# Tuning a minibinder against a bacterial Sel1 repeat protein

The target is a Sel1 repeat family protein from bacteria.

Target sequence: MYANGEGVPEDDAESVRWYRLAAEQGLAVAQSHLGAMYANGEGVPEDLVYARMWFDLSAAQGNETAQGNKEIVEQRMTPEQIAEAQRLSAEWLEAHPPGLEDGY

Starting binder: QSLAEAIAEIFDEIKNVEGEDDDEELDRVFEKVEEKMKKVFEENGESEEAFESFRKFLKNLKRPIRRERAARRARRAQ

Predicted starting complex, target first:
């Protein structure tokens, strides 16, 4: 089981929408939660590549739950799947450069 | 104020306190965000059910923020 703060979210497609919006804004806890939703197929079809991608982005910000879940999900993945998740993480960071977040 | 604009603003406010270690400030930010979004949902014609779904999301977002802060405090105490 993947930790997401309080346990398995009870959730649906509407909640996935809110977590995705927050994750795209860079909230580390939302990125971790979205990763767990993909890892468990909660509100979205299970997708370990996307799970690993979101865990990686969250862990890069220091989120310990995401770091642990990243290590767990990797044990269920092929090297090719891990490489694809890493590519997606890099693409996301290129699309969301930290220096441009400071406003106008 | 559109829903999309308000959501971007409140997530930025939450992001600014996510890494801090002041739980009282965290509580104030989440209270402020909830009150702001209640008004925004009403102004945009959203149902009470839609806002309750958002409130549940905020609660589920705040708890892991607290837990990650506690983990950081434990590391510093080593």
């Amino acid at each position: 089981m993947y930790a997401n703060g309080e346990g398995v979210p009870e959730d649906d497609a509407e909640s996935v929408r809110w977590y995705r919006l927050a994750a795209e804004q860079g909230l580390a806890v939302a990125q971790s939660h979205l990763g767990a939703m993909y890892a468990n197929g909660e509100g979205v079809p299970e997708d370990l590549v996307y799970a690993r991608m979101w865990f990686d982005l969250s862990a890069a910000q220091g989120n310990e739950t995401a770091q642990g879940n990243k290590e767990i999900v990797e044990q269920r993945m092929t090297p090719e799947q891990i490489a694809e998740a890493q590519r997606l993480s890099a693409e996301w960071l290129e699309a969301h450069p930290p220096g441009l977040e400071d406003g106008y | 104020q559109s829903l999309a604009e308000a959501i971007a603003e409140i997530f930025d406010e939450i992001k600014n306190v996510e890494g801090e270690d002041d739980d009282e400030e965290l509580d104030r930010v989440f209270e402020k965000v909830e009150e702001k979004m209640k008004k925004v949902f009403e102004e945009n014609g959203e149902s009470e059910e839609a806002f309750e779904s958002f409130r549940k999301f905020l609660k589920n977002l705040k708890r892991p923020i607290r837990r990650e802060r506690a983990a950081r405090r434990a590391r510093r105490a080593q």

All structures and outcomes here come from computer prediction, and none has been confirmed by experiment.

## Trial 1: G19K and A71K

The starting binder is the first parent. Its G19, in helix 1, has no stable contact with the target, and A71, in helix 3, grazes target E64.

The variant ranks about level, so the parent stays. K71 rests against target E64 and hydrogen-bonds to T65, while K19 finds no steady partner. Binder F11 loses touch with target L27, which may offset any gain.

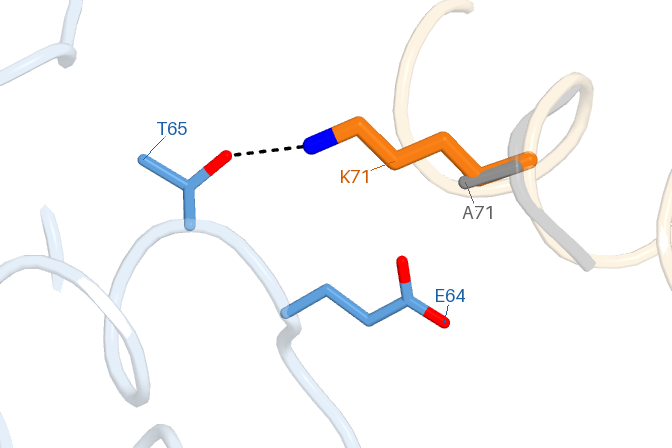
A71K beside target E64 and T65, with the old side chain gray, the new one orange and target residues blue. The close-ups each come from a single predicted structure, whose polar contacts are dashed; the text counts only contacts that most of the models share.

## Trial 2: K15E and E18I

In helix 1, binder K15 hydrogen-bonds to the backbone of target Q25 and leans on L27. Binder E18 touches target L27 and A28 and bonds to the backbone of A28 and V29.

The modelled interface deteriorates sharply. Both new residues reach target L27, but their predecessors' hydrogen bonds vanish, as does the one from binder A8 to target Q25. Losing these anchors together probably loosens helix 1.

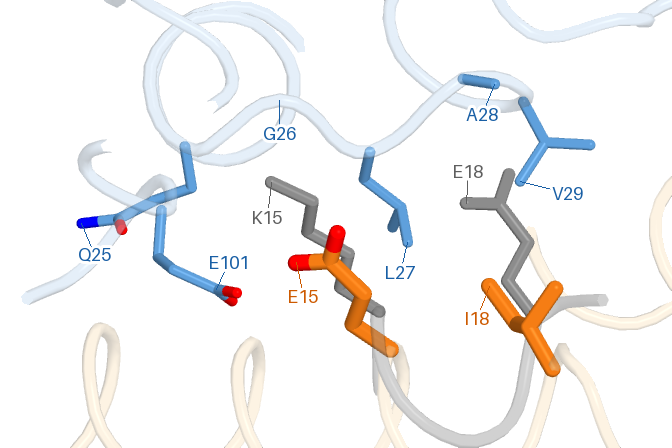
K15E and E18I with target Q25 through V29 and E101.

## Trial 3: A71Q

Binder A71, at the fringe of target E64, becomes glutamine.

The change is predicted to be harmless but no help. Q71 also only skims target E64, so the longer side chain appears to add little.

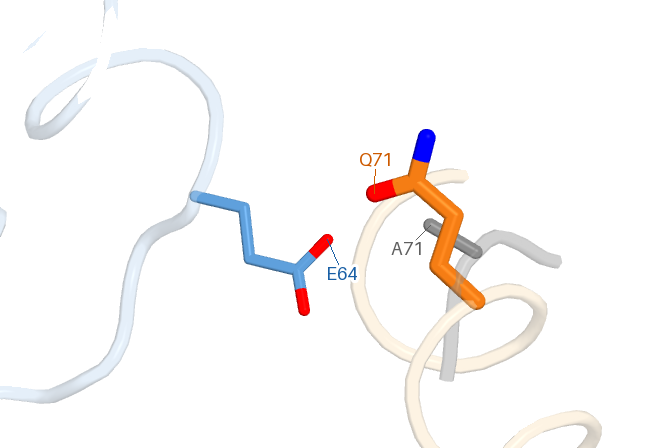
A71Q next to target E64.

## Trial 4: E18F, L61W and R63Y

Binder E18 grips the target backbone at A28 and V29. In helix 3, L61 lies against target V29 and A30, while R63 has no lasting contact.

This variant ranks far lower, and its placement on the target is too uncertain to read contacts from. Lost hydrogen bonds or crowding by the large rings could be responsible.

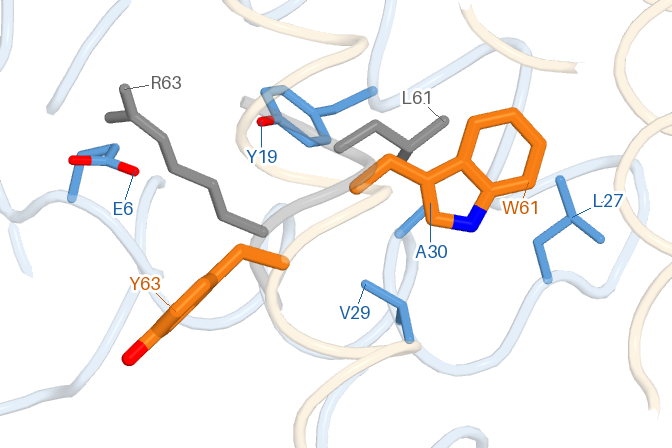
L61W and R63Y with target E6, Y19, L27, V29 and A30.

## Trial 5: I65Q

Binder I65, in helix 3, sits against target V29.

The variant is expected to be a weaker binder. Q65 still meets target V29, although binder R75 loses its packing with target E64. A polar amide is probably a poorer partner for valine than a branched hydrocarbon is.

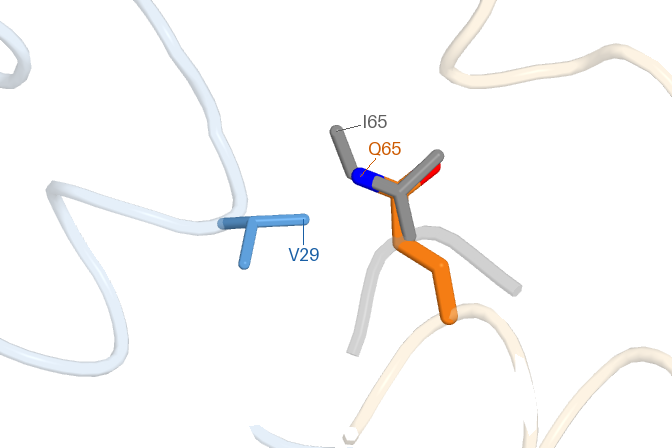
I65Q beside target V29.

## Trial 6: F41W, K56L and R67K

Binder F41, in helix 2, touches target W18. In helix 3, K56 forms a salt bridge with target E10, and R67 brushes target G5.

The ranking hardly moves, and the parent is kept. W41 and L56 make no steady contact, but K67 pairs with target E6, and binder S53 gains hydrogen bonds to target E14 and W18. Gains and losses may cancel.

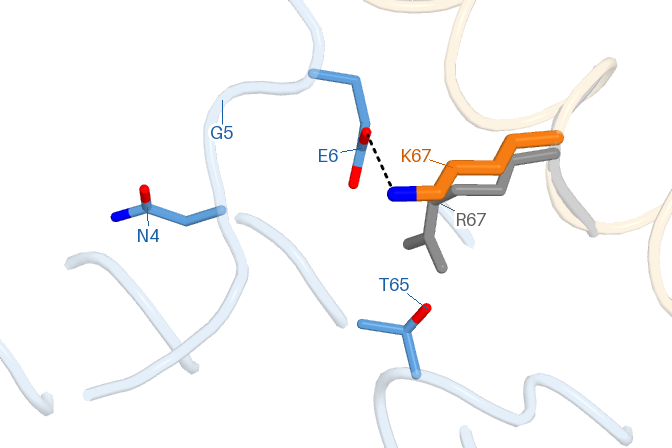
R67K with target N4, G5, E6 and T65.

## Trial 7: E18D, F41R and F54W

Binder E18 bonds to the target backbone at A28 and V29, while F41 and helix 3's F54 both contact target W18.

Together the changes are predicted to be very harmful. The binder shifts: W54 stays on target W18, but D18 and R41 have no stable partners. Binder S53 gains hydrogen bonds, while A8 loses its bond to target Q25 and E68 its bonds to target T65. The damage appears spread across the site and cannot be assigned to one change.

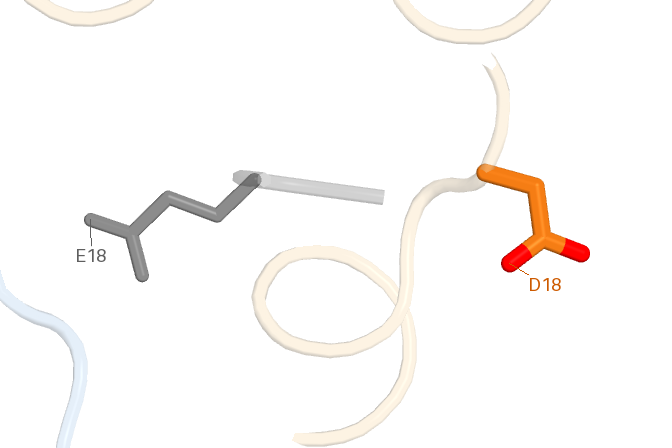
E18D, with the old binder laid onto the new pose and no target residue near enough to draw.

## Trial 8: F11L, F54E and E68S

Binder F11, in helix 1, nestles among target L21, A22, Q25 and L27, and F54 touches target W18. Binder E68, in helix 3, contacts target N63 and hydrogen-bonds to E64 and T65.

The variant ranks much lower, with no reliable docked position. Placing a charge by the target's tryptophan and shortening a hydrogen-bonding side chain are both plausible causes.

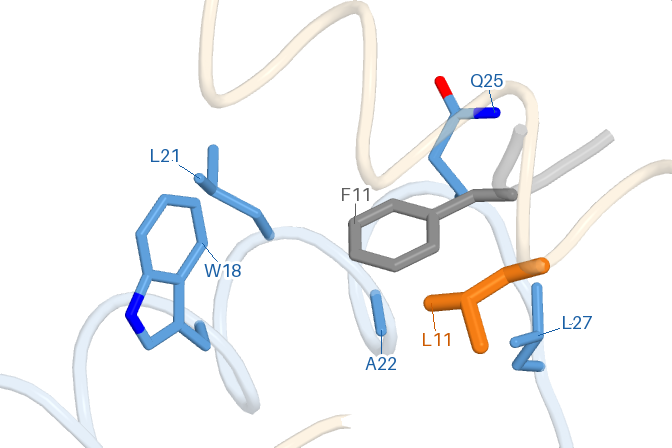
F11L, with the variant laid onto the parent's pose, near target W18, L21, A22, Q25 and L27.

## Trial 9: L61M

Binder L61 rests on target V29 and A30.

Methionine is predicted to make little difference, and leucine stays. M61 contacts target L27 instead, suggesting that a flexible nonpolar side chain can find comparable packing nearby.

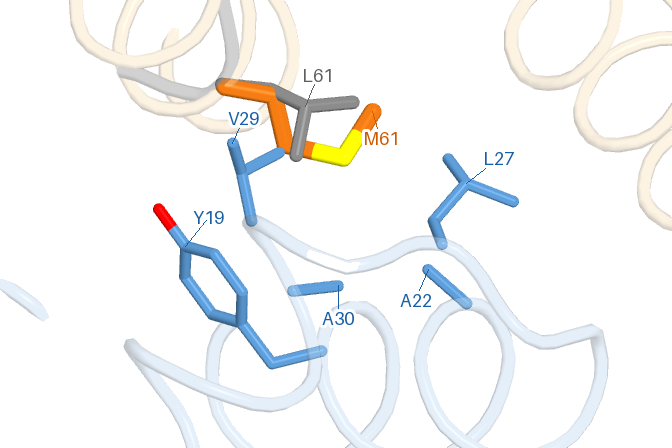
L61M among target Y19, A22, L27, V29 and A30.

## Trial 10: I7L, G19K and A71K

Binder I7, in helix 1, lies against target W18. G19 has no steady partner, and A71 grazes target E64.

The modelled interface improves, and this variant becomes the parent, with all three changes. L7 keeps the contact with target W18, K19 brushes target E101, and K71 engages target E64 and T65. Binder S53 gains a hydrogen bond to target W18, while F11 leaves target L27. The lysines alone were neutral in trial 1, which points to I7L, at least in their company. Leucine may fit the tryptophan or the helix better.

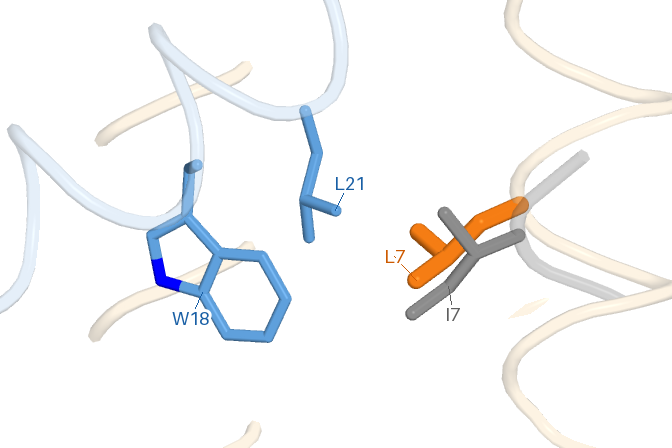
I7L with target W18 and L21.

## Trial 11: F11Y

In the new parent, binder F11 touches target L21, A22 and Q25.

Adding a hydroxyl is predicted to be harmful. Y11 has the same neighbors, but binder A8 loses its backbone hydrogen bond to target Q25. The larger, more polar ring may nudge helix 1 out of position.

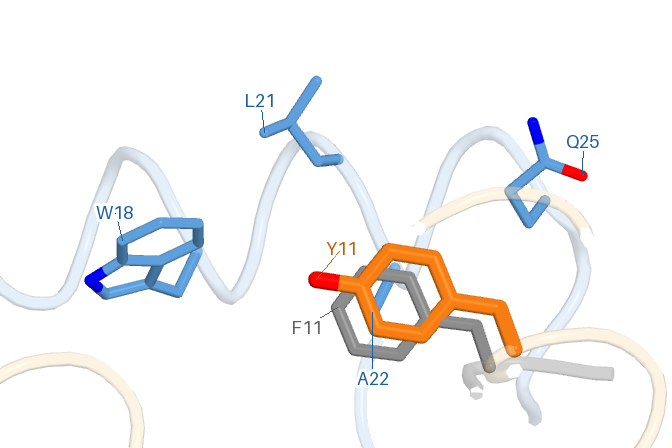
F11Y with target W18, L21, A22 and Q25.

## Trial 12: A8N and E18V

The backbone of binder A8 hydrogen-bonds to target Q25. Binder E18 touches target L27 and bonds to the backbone of V29.

The pair ranks roughly level with the parent and is not kept. N8 preserves the bond, which needs no particular side chain. V18 makes no steady contact, and binder K15 and E68 lose some of theirs. The contacts do not explain why this costs so little, but E18 is evidently replaceable in this setting.

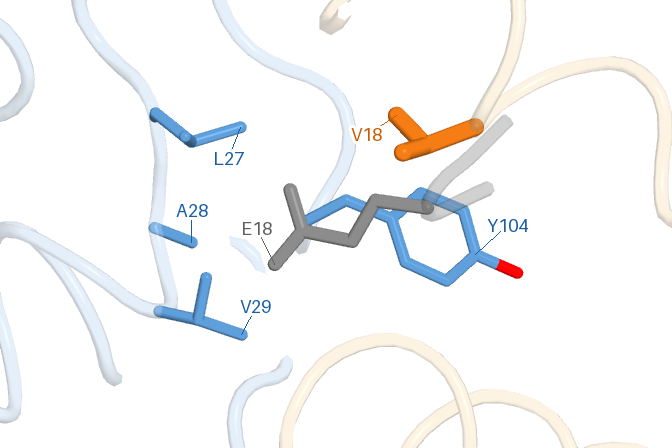
E18V with target L27, A28, V29 and Y104.

## Trial 13: K15P

Binder K15 bonds to the backbone of target Q25 and lies along G26 and L27.

With proline, the design is expected to be a weaker binder. P15 only skims target L27, and binder A8 and E18 lose their hydrogen bonds, despite new ones from binder N16 to target G26, A28 and Q61. Proline cannot donate a hydrogen bond and probably distorts this part of the helix.

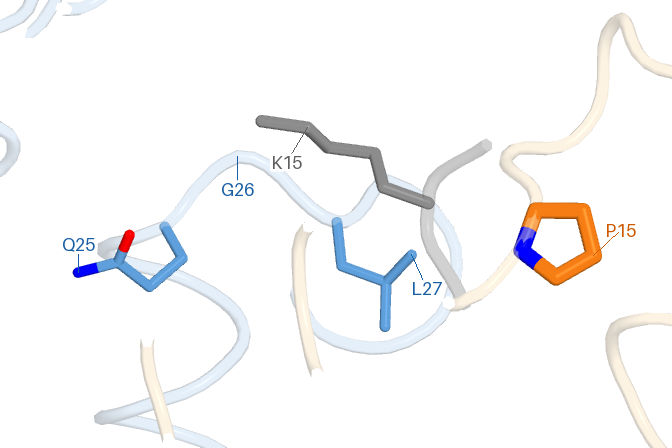
K15P beside target Q25, G26 and L27.

## Trial 14: F57Y

Binder F57, in helix 3, sits against target W18 and Y19.

The modelled interface deteriorates badly. Y57 retains both neighbors and even hydrogen-bonds to the backbone of target W18. However, binder S53 loses its bond to that tryptophan, and K15 comes off target L27. The hydroxyl may be costly to bury, or may force the surrounding packing to adjust.

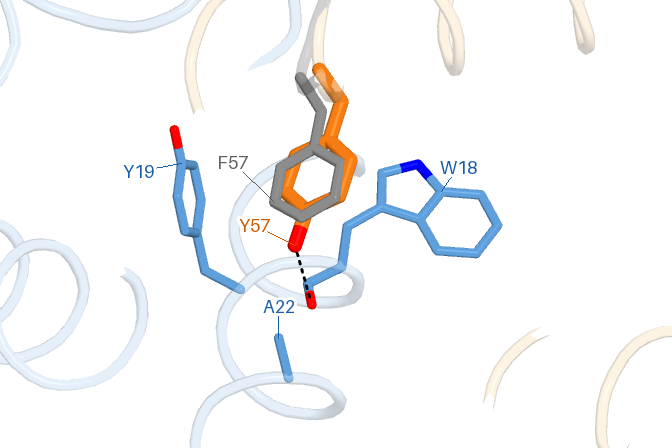
F57Y with target W18, Y19 and A22.

## Trial 15: I14L

Binder I14, in helix 1, contacts target L27.

This variant ranks higher and takes over as the parent. L14 touches the same target residue, so the contacts alone do not explain the gain. Leucine branches farther from the backbone and favors helices more than isoleucine does, and either property might help.

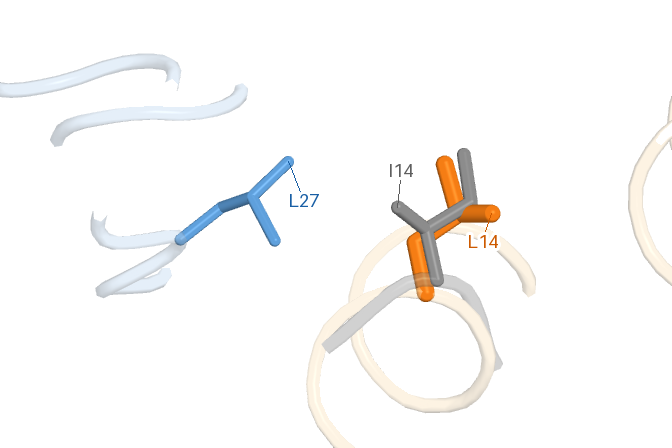
I14L next to target L27.

## Trial 16: L14F, E18F and L61F

Binder L14 meets target L27, and E18 bonds to the target backbone at A28 and V29. In this parent, binder L61 touches target Y19, L27 and A30.

The three phenylalanines are predicted to be harmful. F61 adds target V29 to its neighbors, and binder F11 regains target L27. But F14 has no stable contact, F18 turns to target Y104, and binder E68 loses its bond to the backbone of target T65. The rings may be too bulky to share this patch.

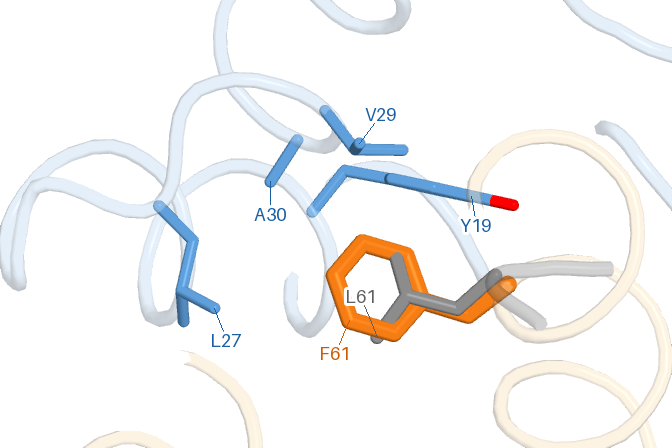
L61F among target Y19, L27, V29 and A30.

## Trial 17: F11I and P64M

Binder F11 touches target L21, A22 and Q25, and P64, in helix 3, touches target V29.

The variant is expected to be a stronger binder, and both changes pass into the parent. I11 keeps target A22 and Q25, while M64 spans target Y19, V29 and H33. Binder D12 gains a hydrogen bond to target Q25. Binder L7 and F41 leave target W18, and S53 now rests against it without a hydrogen bond. Methionine's reach, removing a helical proline and the smaller residue at 11 could all contribute, since neither change is tested alone.

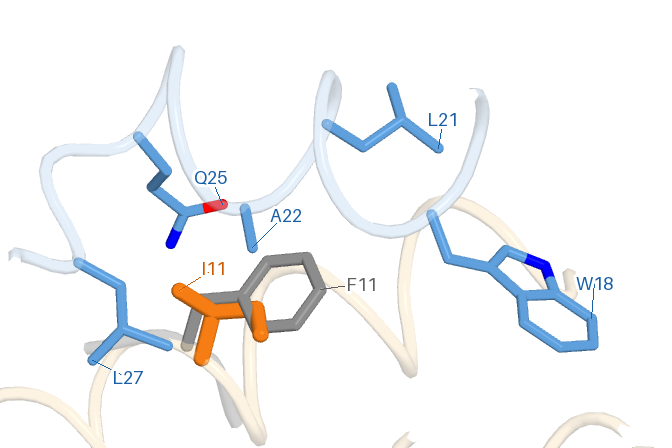
F11I with target W18, L21, A22, Q25 and L27.

## Trial 18: L14F and K15Y

Binder L14 contacts target L27. Binder K15 runs along target Q25, G26 and L27, bonding to the backbone of Q25.

The result ranks far below the parent. F14 still reaches target L27, but Y15 only brushes target G26, L27 and Q61, and neither it nor binder D12 bonds to target Q25. Binder S53 leaves target W18, and L61 trades target Y19 for V29. The lost polar anchors and added bulk are both likely suspects.

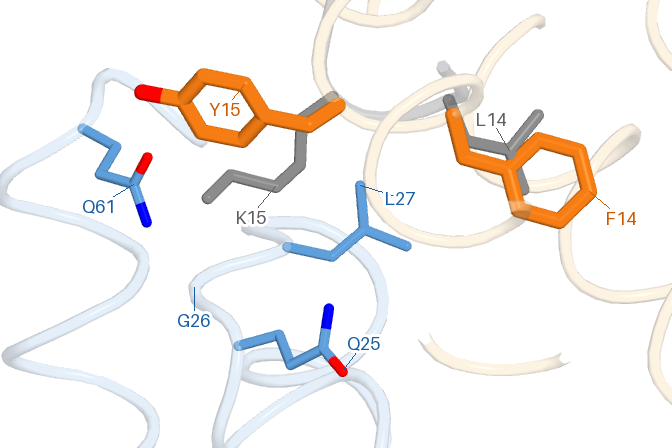
L14F and K15Y with target Q25, G26, L27 and Q61.

## What this target wants

The best design comes from trial 17 and carries I7L, F11I, I14L, G19K, P64M and A71K. It ranks far above the start, with a confidently predicted interface.

Final binder: QSLAEALAEIIDELKNVEKEDDDEELDRVFEKVEEKMKKVFEENGESEEAFESFRKFLKNLKRMIRRERAKRRARRAQ

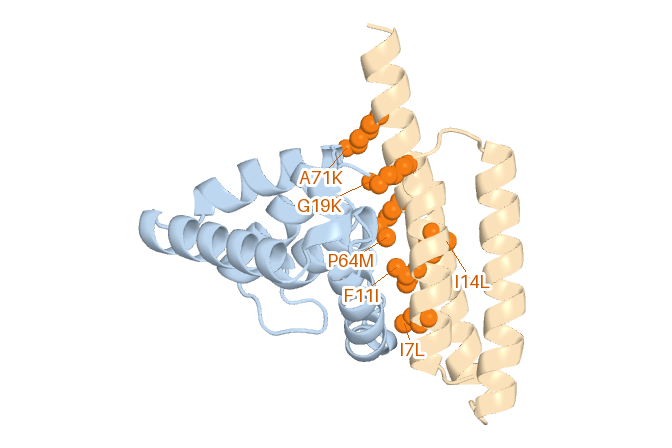
The final complex, with the target pale blue, the binder pale orange and the changed side chains as orange spheres.

The predictions favor a nonpolar center. Binder F54 and F57 cover target W18, while L61, M64 and I65 share the surface formed by target Y19, L27, V29 and H33. From helix 1, binder I11 meets target A22 and Q25, and L14 meets target L27. Medium-sized nonpolar side chains suit 11, 14, 61, 64 and 65, with plain phenylalanine at 57. Leucine also looks useful at 7, though it ends without a steady contact.

Around that center, the predictions favor polar anchors. The backbone of binder A8 and residues D12 and K15 hold target Q25, and binder E68, K71 and R75 engage target E64 and T65. Binder E18 bonds to the target backbone at A28 and V29, but proved replaceable once. Lysine at 15 is worth keeping, as every variant without it ranks lower.

The predictions argue against tyrosine at binder positions 11 and 57, glutamine at 65, proline at 15, and several new aromatic rings at once around target L27. Extra contacts or hydrogen bonds do not guarantee a better rank, while a change as subtle as isoleucine to leucine can earn one.